# A nanobody against a Methylobacterium ribonuclease

The nanobody in this study covers an acidic surface, formed by helices and adjoining loops, on a ribonuclease from an unclassified Methylobacterium. All structures and binding effects described here are predicted by computation, and none is measured.

Target sequence: MALLGDGRQRVHPFVIGELALGSLRDRTTVLTPLERMPSTPIAEPDEVMHLITEQALHGLGIGYVDAHLLASAELMPGSRIWTRDRRLAAASERLGLSYHAPH

Starting nanobody: QVQLVETGGGLVQTGGSLRLSCKASGRTFSIARAGWFRQAPGKERDFVAKITWANGYATYADSVKGRFTISRDNASNMVYLLMNNLKPEDTAVYYCAATDGYYGPMSLPSGYAYWGQGTQVTVSS

The predicted pose of the binder on its target:
Amino acid sequence: MALLGDGRQRVHPFVIGELALGSLRDRTTVLTPLERMPSTPIAEPDEVMHLITEQALHGLGIGYVDAHLLASAELMPGSRIWTRDRRLAAASERLGLSYHAPH
Amino acid sequence: QVQLVETGGGLVQTGGSLRLSCKASGRTFSIARAGWFRQAPGKERDFVAKITWANGYATYADSVKGRFTISRDNASNMVYLLMNNLKPEDTAVYYCAATDGYYGPMSLPSGYAYWGQGTQVTVSS
Repeated sequence: MALLGDGRQRVHPFVIGELALGSLRDRTTVLTPLERMPSTPIAEPDEVMHLITEQALHGLGIGYVDAHLLASAELMPGSRIWTRDRRLAAASERLGLSYHAPH
Repeated sequence: QVQLVETGGGLVQTGGSLRLSCKASGRTFSIARAGWFRQAPGKERDFVAKITWANGYATYADSVKGRFTISRDNASNMVYLLMNNLKPEDTAVYYCAATDGYYGPMSLPSGYAYWGQGTQVTVSS
């Protein structure tokens, strides 16, 4: 799961959608807190394609939802992506969007 | 809560140029995108141009591509529309718009939460 933050935790609506498609053991416990979080802006397809082209994101093993998260994070000045997915984390670092937890 | 104020409208001859300015104030740190729309008498408010606040990526309506340039200055919270080679069909009230989220497509007025009061541009033959 990936979260975006600019001083407040935010969740991308597509991340909520991907989780909702999964086999959640306790759907209310997982989805209810996410629905209460502030959402991110949503990048449009041309903005996502612009990012993919400008940053050469092809061939990194990330999905289109991941590219949306990256492009949407760039819509929020100062935002960072926290994720345990190694490929998205690597792409985030390459773009200067990685969240690094304080000591 | 963002306030937008447009300036720079006026009367210009066909082939002329104008630069519109839009000053944003209030909670400007939340702006994700800014844009320009225009409304001729008896018509709907039409998309002109949009710019992504953070990276400057811009898109344009087909009718203005190559003639109009949108830009922004994050430090001064300004959005600009440089209009070259103006034509009588460009006559309209021009509105600055901004959004802090996603409310719909960026090519439609419904995508934008904040609006200026507009500035008149009149292109004479």

Residues are numbered sequentially along each chain, without an antibody numbering scheme. On the target, a loop running from Pro41 to Glu44 leads into a helix bearing Asp46, Glu47 and His50. Another helix contributes Glu74 and Leu75. The binder meets them with all three of its variable loops, CDR1, CDR2 and CDR3.

Mutations are always in the binder. Each variant is made from, and compared with, the working design, meaning the best one so far.

## The acidic helix and its borders

The first variant combines R33Q and Y57L. In CDR1, Arg33 forms a salt bridge with the target's Glu47, hydrogen-bonds to the Ile42 backbone and rests against Leu75. In CDR2, Tyr57 hydrogen-bonds to Asp46 and lies across Asp46, Glu47 and His50. Predicted affinity decreases sharply, and the binder cannot be placed reliably. Losing either the positive charge or the hydroxyl-bearing ring could be responsible.

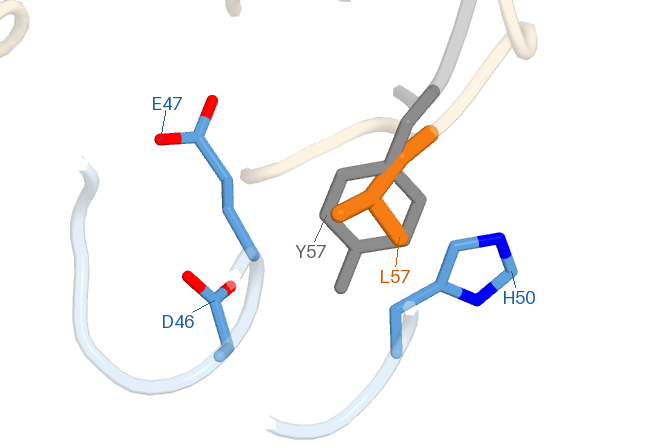
Y57L beside target Asp46, Glu47 and His50, with the old side chain in gray, the new one in orange and target residues in blue. Here and below, any dashes link polar atoms that lie close in one sampled model; only those that persist from model to model count as bonds in the text.

N55T alters a CDR2 asparagine that only grazes the target's His50 and Glu74. The mutation is expected to hurt, and the binding position becomes uncertain. Such faint contacts do not explain the loss, although threonine's branching near the backbone might suit this loop poorly.

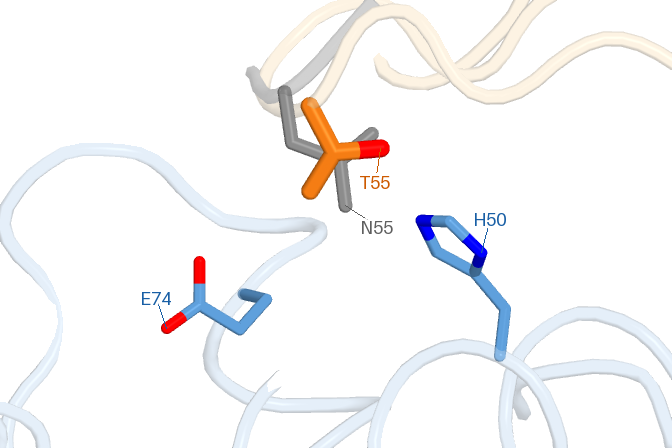
N55T near target His50 and Glu74.

In CDR3, G101Y replaces a glycine that just reaches the target's Pro41. The calculation strongly disfavors it and yields no dependable complex. There may be no room for a ring, or the loop may need glycine's backbone freedom.

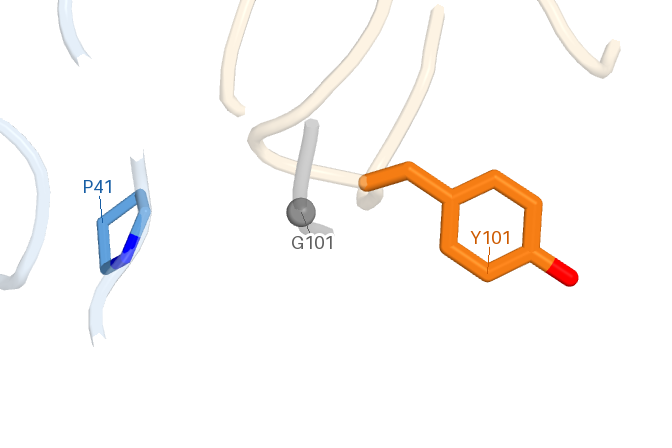
G101Y near target Pro41.

A32N and T59K come together. Ala32 sits against the target's Leu75, while Thr59 is at the fringe of Asp46. This variant is expected to be a much stronger binder and becomes the working design. Asn32 still meets Leu75 and Lys59 remains marginal, so the contacts reveal little. Extra positive charge near an acidic surface may help, but neither mutation can be credited alone.

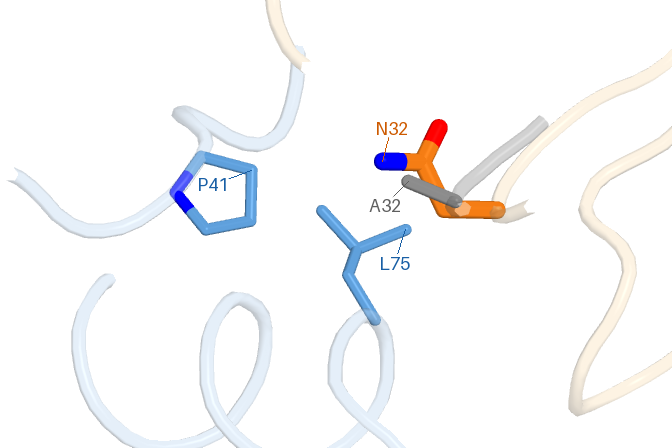
A32N with target Pro41 and Leu75.

The next pair is T52K and N55H, in CDR2. Thr52 hydrogen-bonds to the target's Glu47, and Asn55 skims His50 and Glu74. The modelled interface deteriorates badly, leaving no trustworthy arrangement. Lysine may be too long for a site so close to Glu47, despite its complementary charge, or the histidine may be at fault.

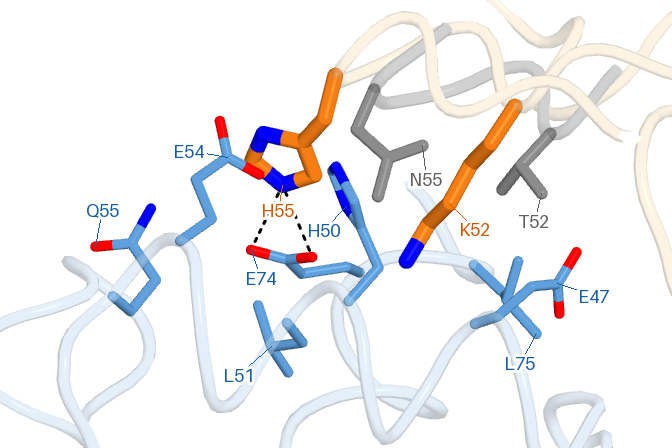
T52K and N55H among target residues including Glu47, His50, Glu74 and Leu75.

## The target loop and the Leu75 patch

Y102F and P105L both change CDR3, where Tyr102 lies against the target's Ile42 and Glu44, and Pro105 brushes Glu44. Predicted affinity is essentially unchanged, so neither is kept. Phe102 now contacts Arg10, Thr40, Pro41 and Met76 and makes a backbone-to-backbone hydrogen bond with Ile42. The binder's Tyr103 also reaches Ile42, while Leu105 stays peripheral. The new contacts seem merely to compensate for the old.

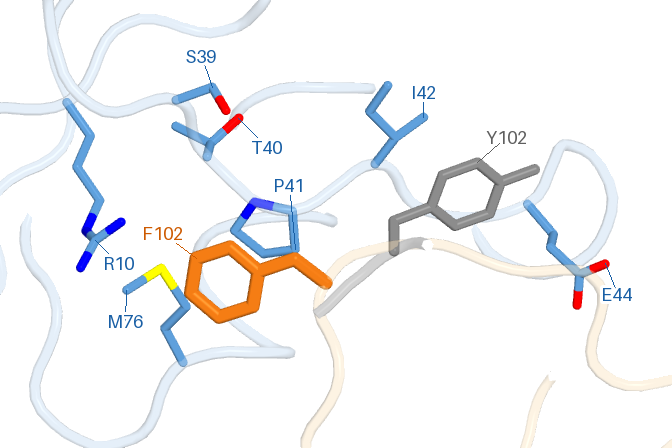
Y102F with target Arg10, Ser39 through Ile42, Glu44 and Met76.

N32L puts a hydrocarbon side chain where Asn32 meets the target's Leu75. It is expected to weaken binding. Leu32 hardly reaches Leu75, the binder's Arg33 loses that contact, and Tyr102 leaves Ile42 and Glu44. Pairing two leucines looks sensible, but this one apparently unsettles its neighbors.

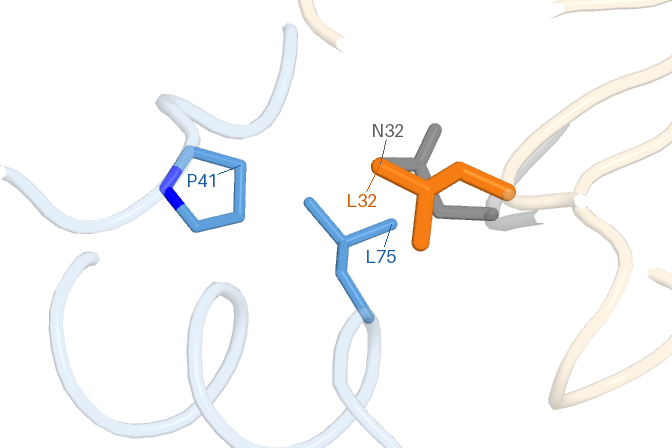
N32L with target Pro41 and Leu75.

R33G and Y102G remove the side chains of Arg33, which engages the target's Ile42, Glu47 and Leu75, and Tyr102, which covers Ile42 and Glu44. Predicted affinity falls steeply, with no credible bound position. Glycine can replace neither charge nor contact surface, and it may also loosen both loops.

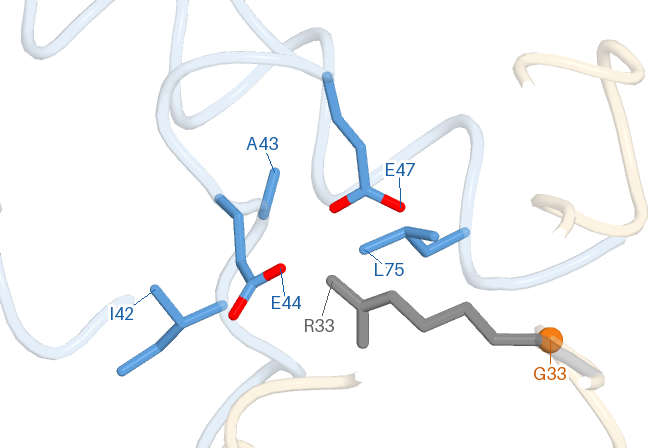
R33G, laid onto the earlier design's pose, with target Ile42, Ala43, Glu44, Glu47 and Leu75.

Another variant joins N32Y, beside the target's Leu75, with P105S, at the edge of Glu44. It is expected to be a far weaker binder. Tyr32 settles against Pro41 and Met76 instead, and Ser105 stays marginal. The binder's Arg33 loses Leu75, and Tyr102 loses Glu44. The disturbance resembles that from N32L, which points to the bulky ring, though losing proline's rigidity could contribute.

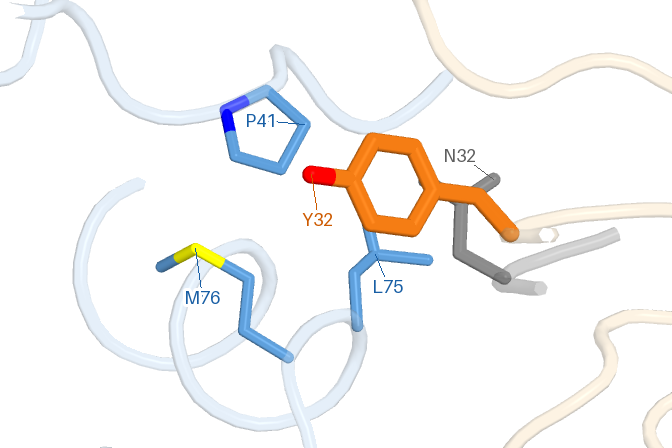
N32Y with target Pro41, Leu75 and Met76.

N55S shortens the residue that skims the target's His50 and Glu74, while Y102W enlarges the ring over Ile42 and Glu44. The pair is disfavored by the calculation. Ser55 keeps the same faint contacts, and Trp102 shifts to Pro41 and Ile42. Giving up Glu44 may matter, but Phe102 also moved away without a net cost, so the cause is unsettled.

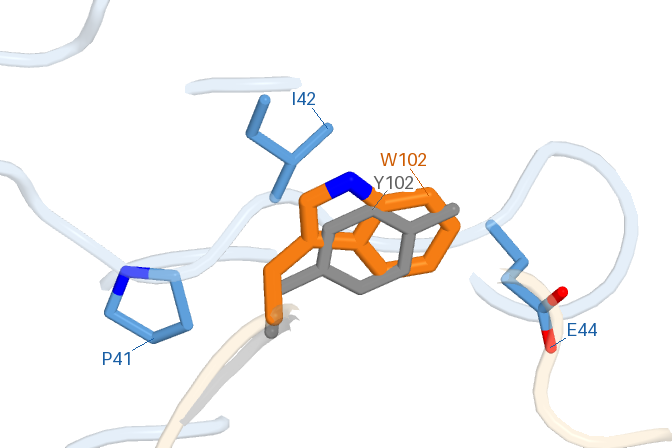
Y102W with target Pro41, Ile42 and Glu44.

## Around Glu44, Asp46 and Glu47

N32P and R33K change adjacent CDR1 residues. Both originals touch the target's Leu75, and Arg33 also bonds to Ile42 and Glu47. Together the mutations are expected to hurt severely, and no reliable complex emerges. Lysine keeps the charge but lacks arginine's broad hydrogen-bonding head. Proline could equally distort the loop, so this does not prove that lysine is unsuitable.

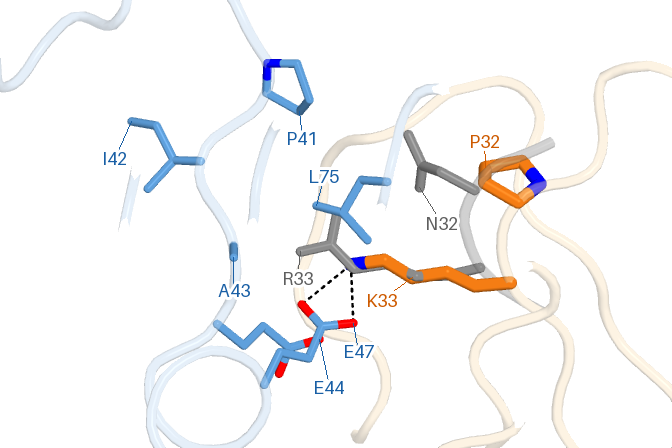
R33K and N32P with target Pro41 through Glu44, Glu47 and Leu75.

R33L is paired with K50T. Arg33 bridges to the target's Glu47 alongside its Ile42 and Leu75 contacts. Lys50, in CDR2, began opposite Glu47 but forms salt bridges with Glu44 and Asp46 in the working design. The modelled interface deteriorates greatly, and the binder's placement is unresolved. Removing positive charges from this cluster of carboxylates is the likely reason.

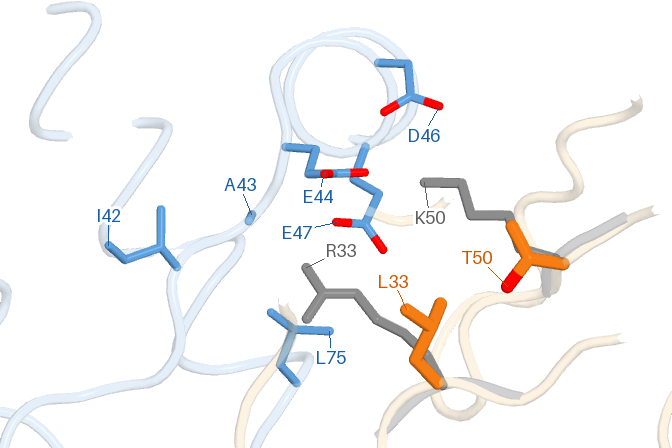
R33L and K50T, laid onto the earlier design's pose, with target Ile42 through Glu44, Asp46, Glu47 and Leu75.

K50Q and Y102E replace the lysine paired with the target's Glu44 and Asp46 and the ring resting on Ile42 and Glu44. Predicted affinity drops a long way, again without a dependable complex. Both changes make the binder more negative, which probably works against it on an acidic surface.

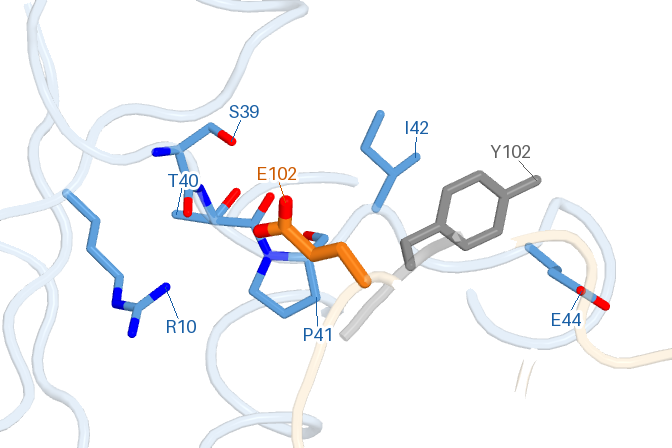
Y102E with target Arg10, Ser39 through Ile42, and Glu44.

R33W and K59N exchange the arginine spanning the target's Ile42, Glu47 and Leu75 and the lysine on the outskirts of Asp46. The calculation weighs heavily against this variant and cannot position it convincingly. Tryptophan offers surface but cannot form a salt bridge, and losing Lys59 may compound the problem.

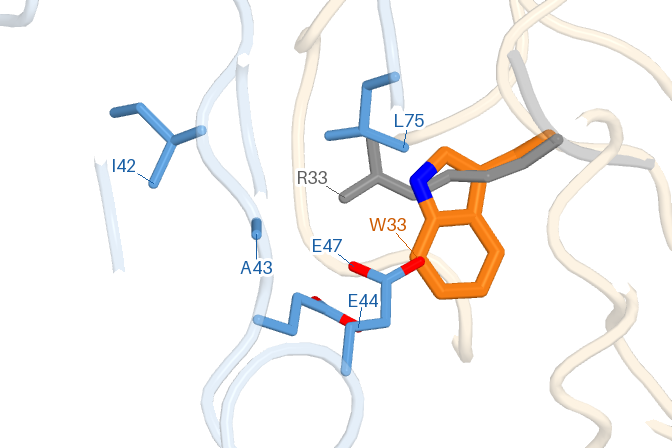
R33W, laid onto the earlier design's pose, with target Ile42, Ala43, Glu44, Glu47 and Leu75.

M106L changes a CDR3 methionine that leans on the target's Glu44 and hydrogen-bonds to it through the backbone. Predicted affinity increases, and the mutation joins the working design. Leu106 preserves both interactions, and the binder's Tyr102 gains a hydrogen bond to Glu44. The less flexible leucine may steady this part of the loop.

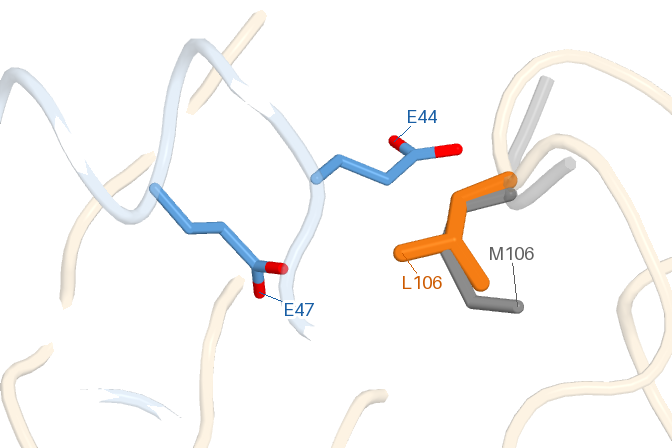
M106L with target Glu44 and Glu47.

## Between the acidic helix and Leu75

N55Q and Y57N both alter CDR2. Asn55 now hydrogen-bonds to the target's Glu74, while Tyr57 bonds to Asp46 and covers Asp46, Glu47 and His50. This variant is expected to be a weaker binder. Gln55 keeps its bond and sits closer against Glu74. Asn57 retains the Asp46 bond but lies only against His50. The binder's Thr52 trades its Glu47 hydrogen bond for packing with Glu47 and Leu75, and Lys50 gains a salt bridge to Glu47. These additions may not repay the loss of the ring's broad coverage.

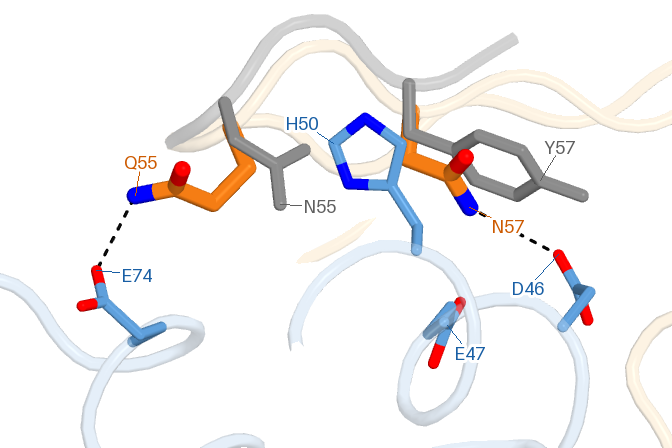
Y57N and N55Q with target Asp46, Glu47, His50 and Glu74.

T52I and W53I replace the threonine hydrogen-bonded to the target's Glu47 and a tryptophan with no consistent target contact. The modelled interface improves, and both are carried forward. Ile52 nestles against Glu47 and Leu75, while Ile53 makes no lasting contact. The binder's Lys50 gains packing and a salt bridge with Glu47, and Asn55 closes on Glu74. Isoleucine plausibly fills a nonpolar gap while lysine satisfies the carboxylate, though W53I may contribute indirectly.

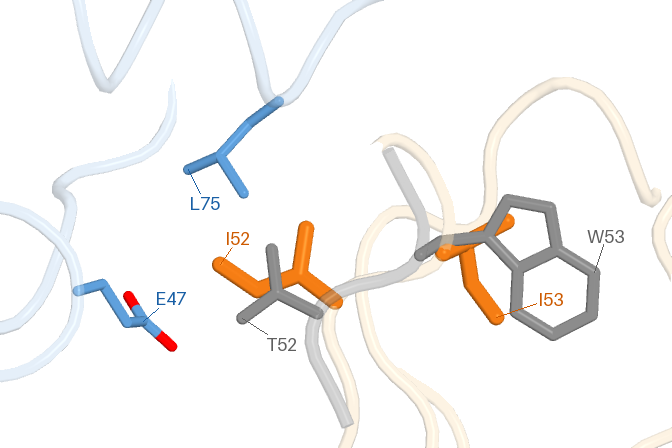
T52I and W53I with target Glu47 and Leu75.

In CDR1, F29S changes a residue with no regular target contact, and N32I changes the asparagine beside the target's Leu75. The calculation shows no real preference, and the working design stands. Ser29 remains away from the target, Ile32 turns to Pro41, and the binder's Asn55 loses its packing with Glu74. Isoleucine appears tolerated in this setting, so size alone is unlikely to explain the N32L result.

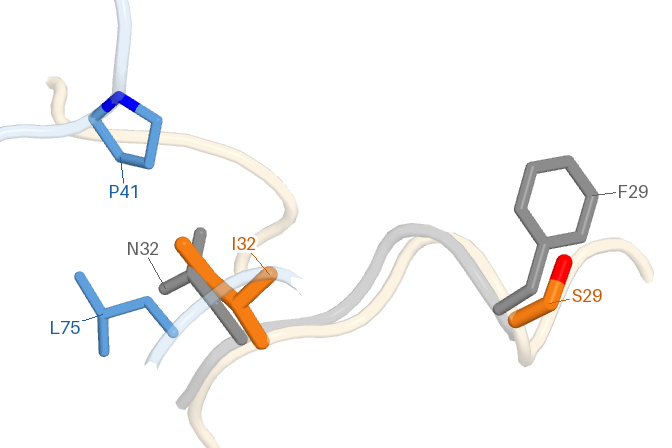
N32I and F29S with target Pro41 and Leu75.

## The assembled interface

The best design carries A32N, T52I, W53I, T59K and M106L. It is predicted to bind much more strongly than the starting nanobody, and its interface is modelled with confidence.

Final nanobody: QVQLVETGGGLVQTGGSLRLSCKASGRTFSINRAGWFRQAPGKERDFVAKIIIANGYAKYADSVKGRFTISRDNASNMVYLLMNNLKPEDTAVYYCAATDGYYGPLSLPSGYAYWGQGTQVTVSS

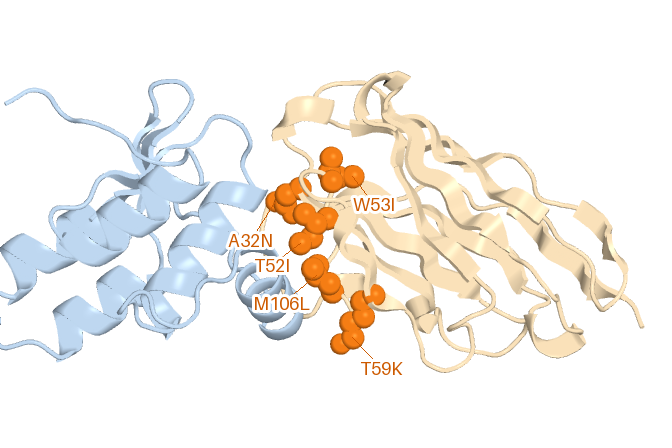
The whole final complex, with the target in pale blue, the binder in pale orange and side chains that differ from the start as orange spheres.

## What this target wants from a binder

The predictions favor well-placed positive charge opposite the target's Glu44, Asp46 and Glu47. Binder Lys50 reaches this whole cluster, while Arg33 links Glu47 with the Ile42 backbone and Leu75. Every variant replacing either residue is strongly disfavored, although each also carries another mutation.

Around those charges, the calculation favors close-fitting side chains. Tyr57 supplies a ring over the acidic helix and a hydrogen bond to Asp46. An aromatic at position 102 covers the target loop, with tyrosine also bonding to Glu44. Leucine is preferred to methionine at 106, and the favored design has a compact, nonpolar isoleucine at 52, between Glu47 and Leu75. At the edges, it has Asn55 bonding to Glu74 and Asn32 meeting Leu75, with Lys59 as a peripheral charge.

The predictions argue against making the binder's face more negative, removing the rings at 57 or 102, or introducing tyrosine at 101, threonine at 55 or leucine at 32. They also disfavor the combinations containing Lys52, Tyr32 or Pro32. Even a position with little target contact can be sensitive, so judge each mutation by its effect on the neighboring interactions as well as its own.